Designing a minibinder against a DUF7832 domain-containing protein

The target is a DUF7832 domain-containing protein from Neisseriaceae.

Target sequence: MHYDHISFHLDNYPQDLAPQQAAHHIGYYYAWAVSQNLHSEAASRLPTFHLLKNGYISGTTFVLSELGGGIDETCFNELGNRFTQYYYEDEDEGYGHFINDYFQALDLDSESGFYRTADAPEIQQKLNIVFQAAFEKWRNSLQ

Starting binder sequence: RFRSRLTRRSFIREEPDGGLVLVVEVELEYELSSGTVRTVSFELEIPLSPMSDEDVEELIRRIAERSQ

The predicted pose of the binder on its target:
Amino acid sequence: MHYDHISFHLDNYPQDLAPQQAAHHIGYYYAWAVSQNLHSEAASRLPTFHLLKNGYISGTTFVLSELGGGIDETCFNELGNRFTQYYYEDEDEGYGHFINDYFQALDLDSESGFYRTADAPEIQQKLNIVFQAAFEKWRNSLQ
Amino acid sequence: RFRSRLTRRSFIREEPDGGLVLVVEVELEYELSSGTVRTVSFELEIPLSPMSDEDVEELIRRIAERSQ
Repeated sequence: MHYDHISFHLDNYPQDLAPQQAAHHIGYYYAWAVSQNLHSEAASRLPTFHLLKNGYISGTTFVLSELGGGIDETCFNELGNRFTQYYYEDEDEGYGHFINDYFQALDLDSESGFYRTADAPEIQQKLNIVFQAAFEKWRNSLQ
Repeated sequence: RFRSRLTRRSFIREEPDGGLVLVVEVELEYELSSGTVRTVSFELEIPLSPMSDEDVEELIRRIAERSQ
């Protein structure tokens, strides 16, 4: 079962947007997870993994070219899955922590703006700060 | 209830300037909430010229192994 997949976002998708833009948020999250060594050993053996780790390709490119367009439990190690289940999954009463943080960090106020966010290193850097803060807060709450 | 299938093909393309690019052709088949099945296709391009020759050789080898 996937945490997320590009195809989850293509129902009612803006017709003027390239379909790969529906995966930008997935790519940003996974690239951050890789930077924190939360990825699975299996993912680390994929041919372009070192390109992602070294910053030569975006998380979106890696997710689409290596992960079949989505992220699931096989993409993470044990710690990564524990955090991702907490952070990425929806809450009973609304959006989960990841989506709320993503909208707030990028100052988004609409679903249309959500898919129009570029795939760019400076956006990745901004989101890494937000994801890292959430990860550290969550990890500290386990103590 | 949700159904999708992503397939990919990769190959190396030489640019006019002699640089190498890894091209990944993506085809995504998915089902809308209405039950309609759609297909979208796009390409991802990964320039290899920023990489060392050693890294490029290793990447090519790993892609060839995937095809076997």

All structures and outcomes here come from comparing computed models of the complex, and none is measured.

Round 1. Problem: The starting binder is the first parent, the design to beat. L32S replaces a strand leucine resting on target D11, and D55L replaces a helix aspartate with no stable target contact. In the model, does this pair tighten or loosen the complex?
Solution: It tightens the modelled complex, and the variant becomes the parent. Binder S32 only grazes target D11, while binder L55 settles against target H50, L51 and Y56. Leucine plausibly suits this largely nonpolar patch better than aspartate, though neither substitution is tested alone.

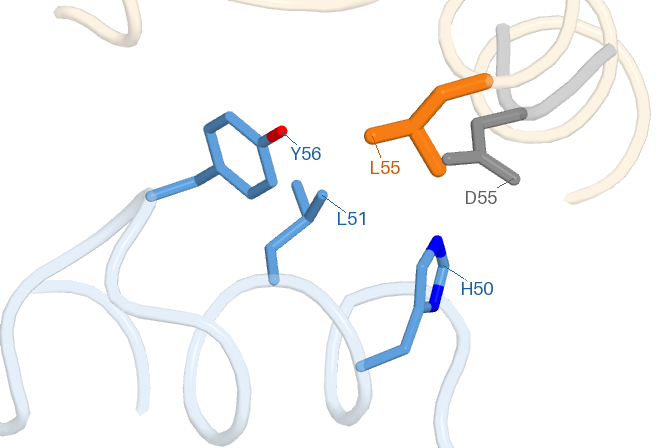
D55L beside target H50, L51 and Y56, with the old side chain gray, the new one orange and target residues blue. Throughout, dashed lines are the polar contacts of just the one model drawn; only those that persist from model to model count as bonds in the text.

Round 2. Problem: V24L changes a strand residue touching target S65, and F42P changes one lying against target P19, Q20 and L64. How does the variant compare with the parent in predicted affinity?
Solution: It falls short. Binder L24 has no lasting contact, P42 reaches only target Q20, and binder R8 lets go of target S65. Proline may cost both aromatic packing and strand regularity, but V24L could also contribute.

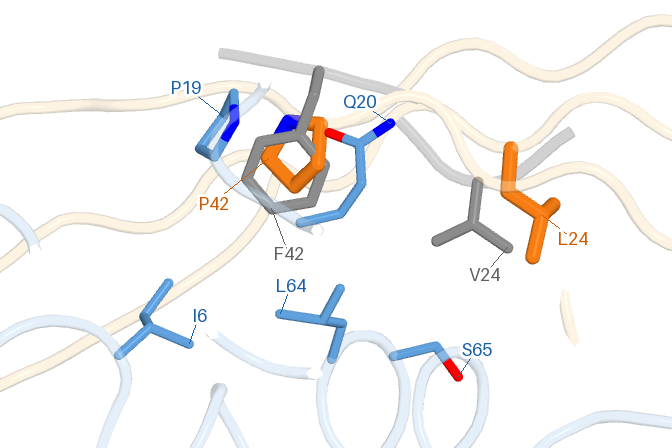
F42P and V24L with target I6, P19, Q20, L64 and S65.

Round 3. Problem: L6E alters a strand leucine against target G68, and Y30S a strand tyrosine against target S7 and L10. What verdict do they earn for binding?
Solution: Neutral; predicted binding is about flat, and the parent stays. Both new side chains merely brush the target, but binder L28 picks up target I6 and G68, and binder R38 reaches target L10. These contacts may make up for the lost packing.

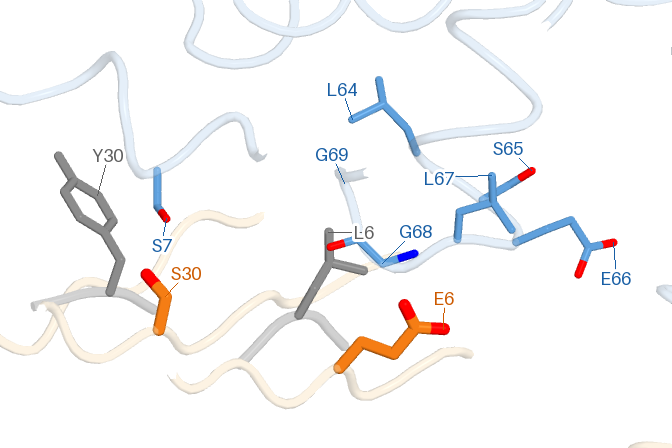
L6E and Y30S with target S7, S65, E66 and G68.

Round 4. Problem: L44V shortens a strand residue lying on target T61, L64 and S65, while S49K changes a loop serine with no regular target partner. Is the variant an upgrade or a downgrade for binding?
Solution: A predicted downgrade, so it is dropped. Binder V44 keeps target T61 and L64 but misses S65, and binder K49 skims target Y56. Binder L55 and L59 also leave target L51, so thinner nonpolar packing is a possible cause.

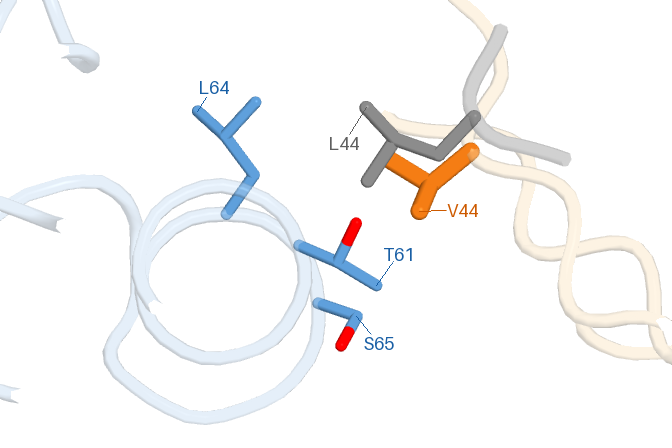
L44V with target T61, L64 and S65.

Round 5. Problem: L28N replaces a strand leucine on target S7, and M51F a loop methionine on target L51 and Y56. Should this be considered a gain-of-binding variant?
Solution: No, it is predicted to lose a great deal of binding. Binder N28 hydrogen-bonds to target H5, and F51 keeps the methionine's partners, but binder F42 and L44 lose target P19 and T61, respectively. The polar asparagine or the bulky ring may disturb how the sheet sits.

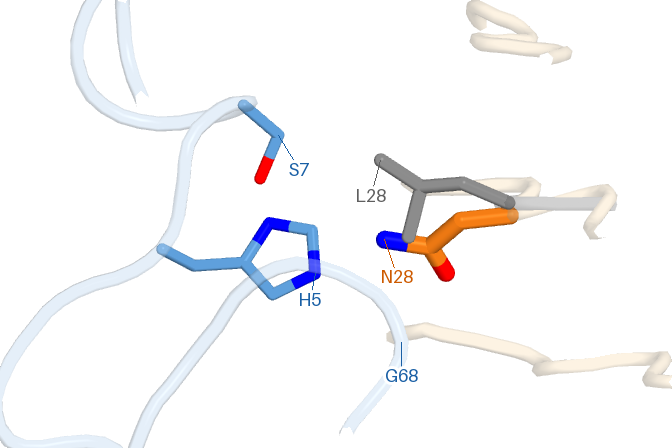
L28N with target H5, S7 and G68, the old binder laid onto the new pose.

Round 6. Problem: R8V removes a strand arginine that touches target S65 and hydrogen-bonds to its backbone. R66Q removes a helix arginine that lies on target P47 and forms a salt bridge with E66. Is the pair likely to make the binder stickier?
Solution: No, predicted binding is essentially unchanged, and the parent stays. Binder V8 still meets target S65, while Q66 hardly reaches target P47. The arginines' polar bonds may be dispensable, or offset by new contacts such as a hydrogen bond from binder R62 to the target P47 backbone.

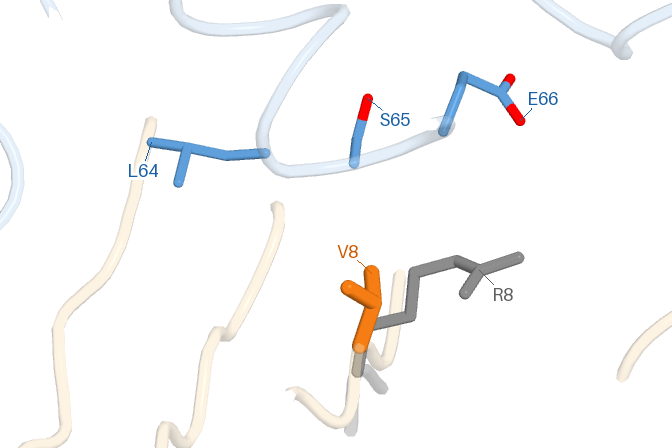
R8V with target L64, S65 and E66.

Round 7. Problem: L6E again replaces the leucine on target G68, now with V40P at a strand valine resting on target P19. Does the modelled complex tighten or loosen?
Solution: It loosens greatly. Binder E6 still touches target G68, but P40 makes no consistent contact, and binder S33 loses a hydrogen bond to target D11. Since L6E is tolerated in round 3, albeit with another partner, suspicion falls on the proline, which lacks the backbone hydrogen that strands use for pairing.

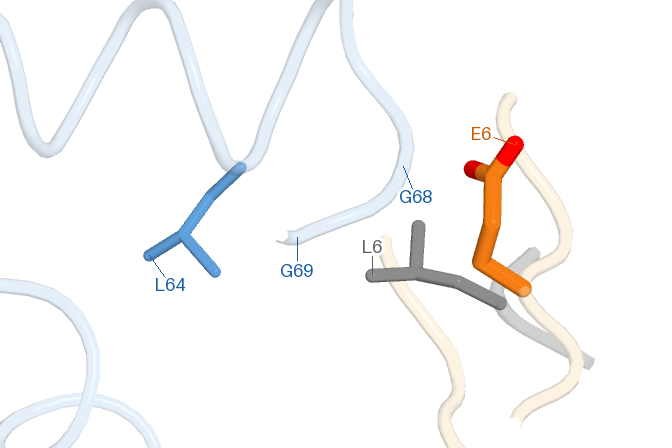
L6E with target L64, G68 and G69.

Round 8. Problem: L44I reshapes the strand residue on target T61, L64 and S65, and P50K replaces a loop proline on target Y56. How does predicted affinity compare with the parent's?
Solution: It matches closely, and the parent is kept. Binder I44 holds target T61 and L64, while K50 only grazes target Y56. Isoleucine keeps the same partners as valine in round 4, so the difference may lie in its greater bulk or in the accompanying substitutions.

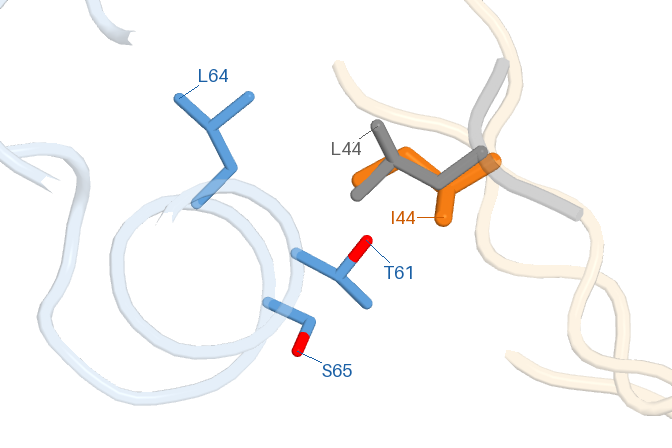
L44I with target T61, L64 and S65.

Round 9. Problem: L6Y changes the strand leucine on target G68, and M51V the loop methionine on target L51 and Y56. What is the verdict for binding?
Solution: Favourable; predicted binding goes up, and this is the new parent. Binder Y6 lies over target G68 and G69 and hydrogen-bonds to the backbone of L64, while binder V51 keeps the methionine's partners. Glycines leave backbone exposed, which probably suits a flat ring tipped with a hydroxyl, though the compact valine may help too.

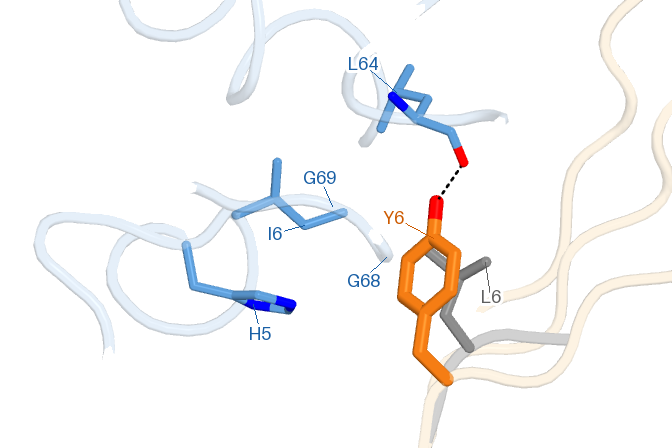
L6Y with target L64, G68 and G69.

Round 10. Problem: In the binder's helix, L55K replaces a leucine now against target H50, N54 and Y56, and E58H a glutamate just brushing target H50. Is this an upgrade or a downgrade?
Solution: A downgrade in predicted binding. Neither new residue holds on to the target, and binder V51 loses target Y56. Together with round 1, this suggests that the patch prefers a nonpolar side chain at binder position 55 to either charge.

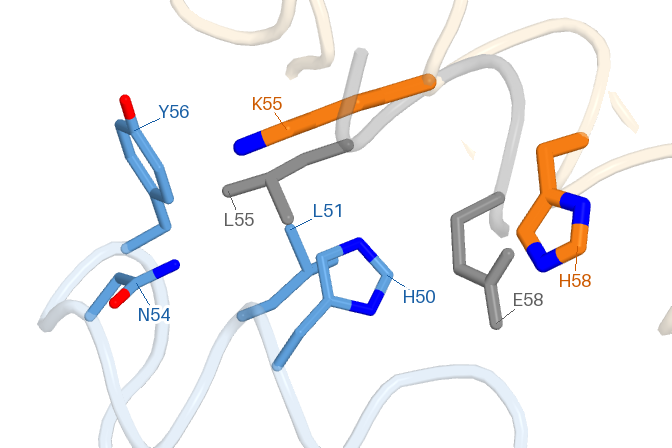
L55K and E58H with target H50, L51, N54 and Y56.

Round 11. Problem: F2I changes a loop residue that has no stable target contact in the parent, and R8G removes the arginine bonded to the target S65 backbone. Does this count as a gain-of-binding variant?
Solution: No, modelled binding drops sharply. The binder shifts, its I2 meets target H5, its G8 has no firm contact, and its Y6 loses target L64, G68 and G69. Valine is tolerated at position 8 in round 6, so glycine's flexibility in a strand is a likelier cause than the missing arginine, although F2I is not cleared.

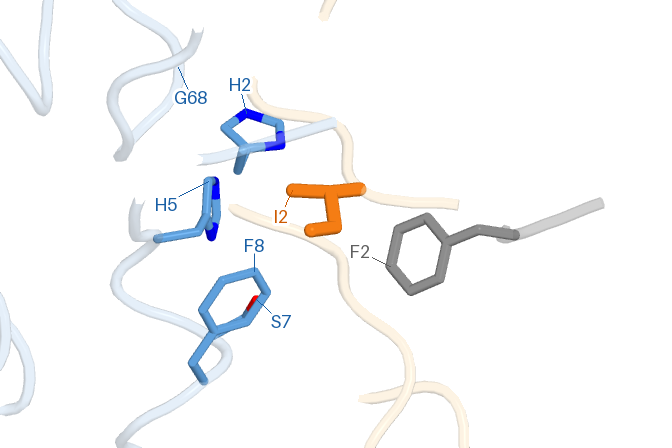
F2I with target H2, H5, S7 and F8, the old binder laid onto the new pose.

Round 12. Problem: L22K and E43A change strand residues that scarcely reach target T48 and Q20, respectively. Are they likely to make the binder stickier?
Solution: No, it is predicted to be far less sticky. Binder K22 forms a salt bridge with target E66, and A43 remains marginal. However, binder I46 loses target I57, and binder L55 loses target N54 and Y56. Accommodating the lysine may cost more in packing than the salt bridge returns.

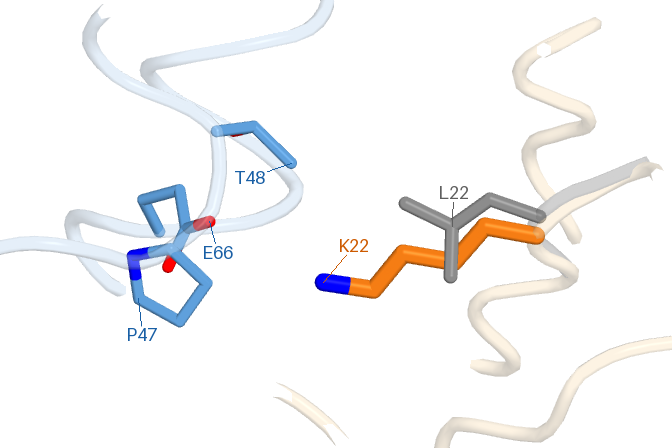
L22K with target P47, T48 and E66.

Round 13. Problem: V40S replaces the strand valine on target P19, and V51M restores methionine where valine touches target L51 and Y56. Does the computed complex tighten or loosen?
Solution: It loosens. Binder S40 only skims target L10 and P19, while M51 keeps the valine's partners. Lost nonpolar contact at position 40 would agree with round 7, but reversing a substitution from round 9 may matter as well.

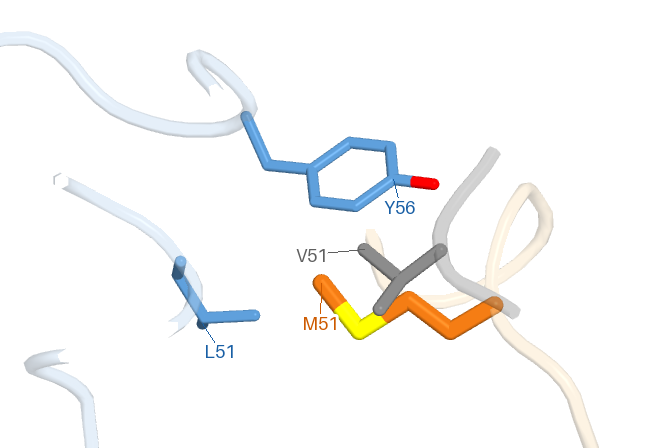
V51M with target L51 and Y56.

Round 14. Problem: Y6R replaces the tyrosine that covers target G68 and G69 and bonds to the L64 backbone. L28F enlarges a strand residue on target H5, I6 and S7. How does the variant's predicted affinity compare?
Solution: It falls short of the parent's. Binder F28 adds target L10 to its partners, but binder R6 retains only target G68. Losing the tyrosine's ring and hydrogen bond plausibly outweighs any benefit from the extra contact.

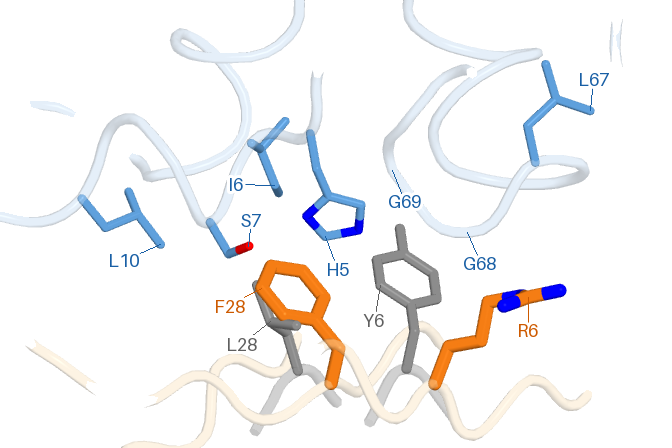
L28F and Y6R with target H5, I6, S7, L10, G68 and G69.

Round 15. Problem: S32V changes a strand serine that grazes target D11, and F42R a strand phenylalanine against target I6, Q20 and L64. What verdict does this pair receive?
Solution: Strongly unfavourable; predicted binding goes far down. The model cannot place the binder reliably, so there are no new contacts to interpret. A charge where the ring meets nonpolar target residues is a plausible cause, but it is not isolated.

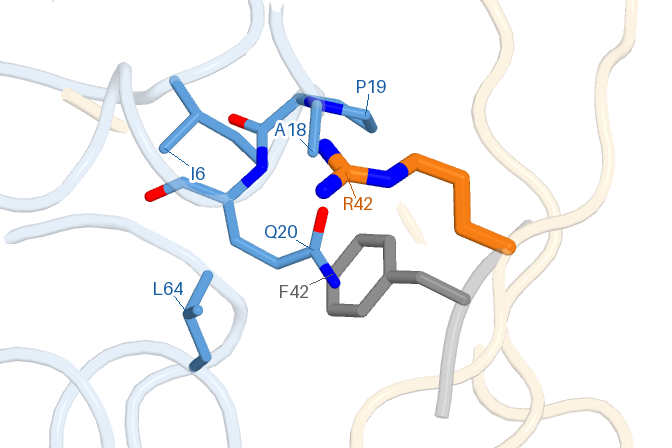
F42R with target I6, P19, Q20 and L64, the variant laid onto the parent's pose.

Round 16. Problem: Y6A trims the tyrosine that engages target L64, G68 and G69, and I46F enlarges a strand residue on target I57 and T61. Is the variant an upgrade or a downgrade?
Solution: A large downgrade in predicted binding. Binder A6 touches only target G68. Binder F46 keeps the isoleucine's partners, while binder I63 loses target P47. The missing tyrosine probably hurts, and the bulkier residue at 46 may add strain.

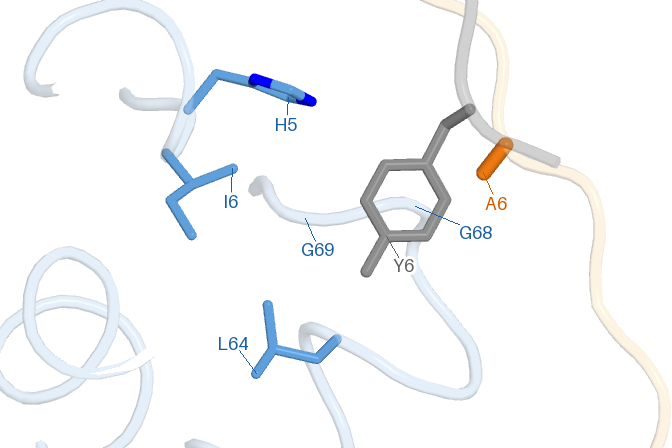
Y6A with target L64, G68 and G69.

Round 17. Problem: Y6I replaces that same tyrosine by target L64, G68 and G69, and L44T replaces the leucine on target L64 and S65. Is this a gain-of-binding variant?
Solution: No, it loses much of its computed binding. Binder I6 keeps only target G68. Binder T44 touches and hydrogen-bonds to target T61, but binder I46 loses that residue. The new bond seems a poor exchange for the tyrosine's contacts and the leucine's nonpolar bulk.

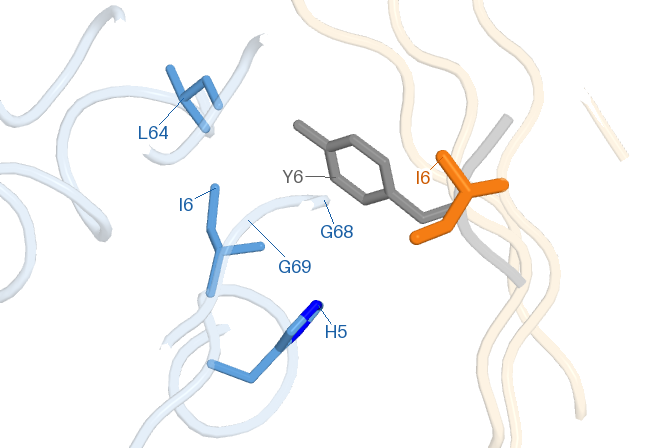
Y6I with target L64, G68 and G69.

Round 18. Problem: S52P replaces a loop serine just brushing target Y56, and L59V shortens a helix leucine on target P47 and T48. Is the binder likely to become stickier?
Solution: Yes, it is predicted to be stickier, and both substitutions are kept. Binder P52 rests on target Y56, binder V59 meets target T48 and L51, and binder E58 gains a hydrogen bond to target H50. Proline may stiffen the loop while packing against the aromatic ring, and valine may let the helix seat better.

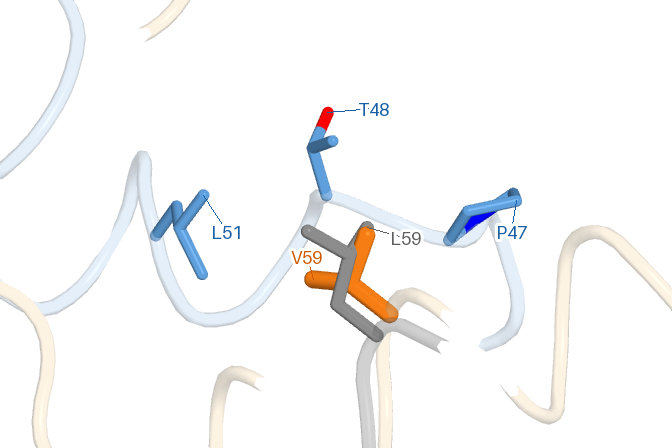
L59V with target P47, T48 and L51.

The best design overall comes from round 18 and carries L6Y, L32S, M51V, S52P, D55L and L59V. It is predicted to bind far better than the start, and its interface is modelled with confidence.

Final binder sequence: RFRSRYTRRSFIREEPDGGLVLVVEVELEYESSSGTVRTVSFELEIPLSPVPDELVEEVIRRIAERSQ

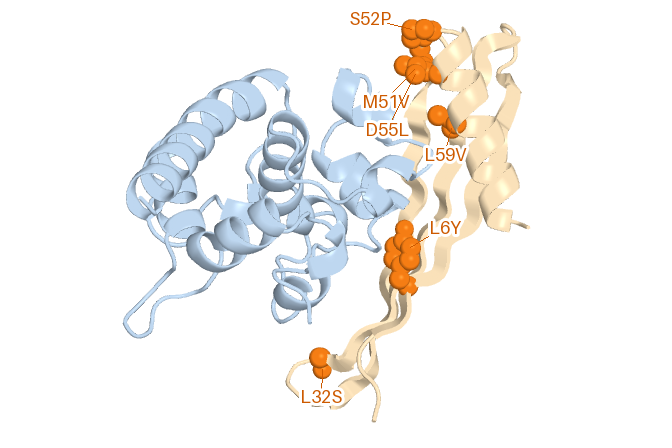
The whole final complex, with the target pale blue, the binder pale orange and side chains that differ from the start as orange spheres.

What does this target want from a binder? Substitutions come in pairs throughout, so preferences at single positions are inferences. Around target T48, L51 and Y56, the predictions favour modestly sized nonpolar side chains, supplied by binder V51, P52, L55 and V59. At binder position 6 they favour tyrosine, which covers target G68 and hydrogen-bonds to the backbone of target L64 and S65.

Along the binder's third strand, they favour a hydrophobic row: V40 on target L10 and P19, F42 on target Q20 and L64, leucine or isoleucine at 44 by target L64, and I46 on target I57 and T61. Binder L28, Y30 and S33 hold the target stretch from H5 to D11, while binder R62 and I63 rest on target P47. Binder R8 and R66 form salt bridges with target E66 in the final model, though an earlier parent tolerates replacing both.

The predictions disfavour variants with proline or glycine in the strands, although loop position 52 accepts proline. They also disfavour those with a charge at binder position 22, 42 or 55, a small polar residue at 28, 40 or 44, or phenylalanine at 28, 46 or 51. Above all, they favour preserving nonpolar packing, since a new hydrogen bond or salt bridge repeatedly fails to make up for its loss.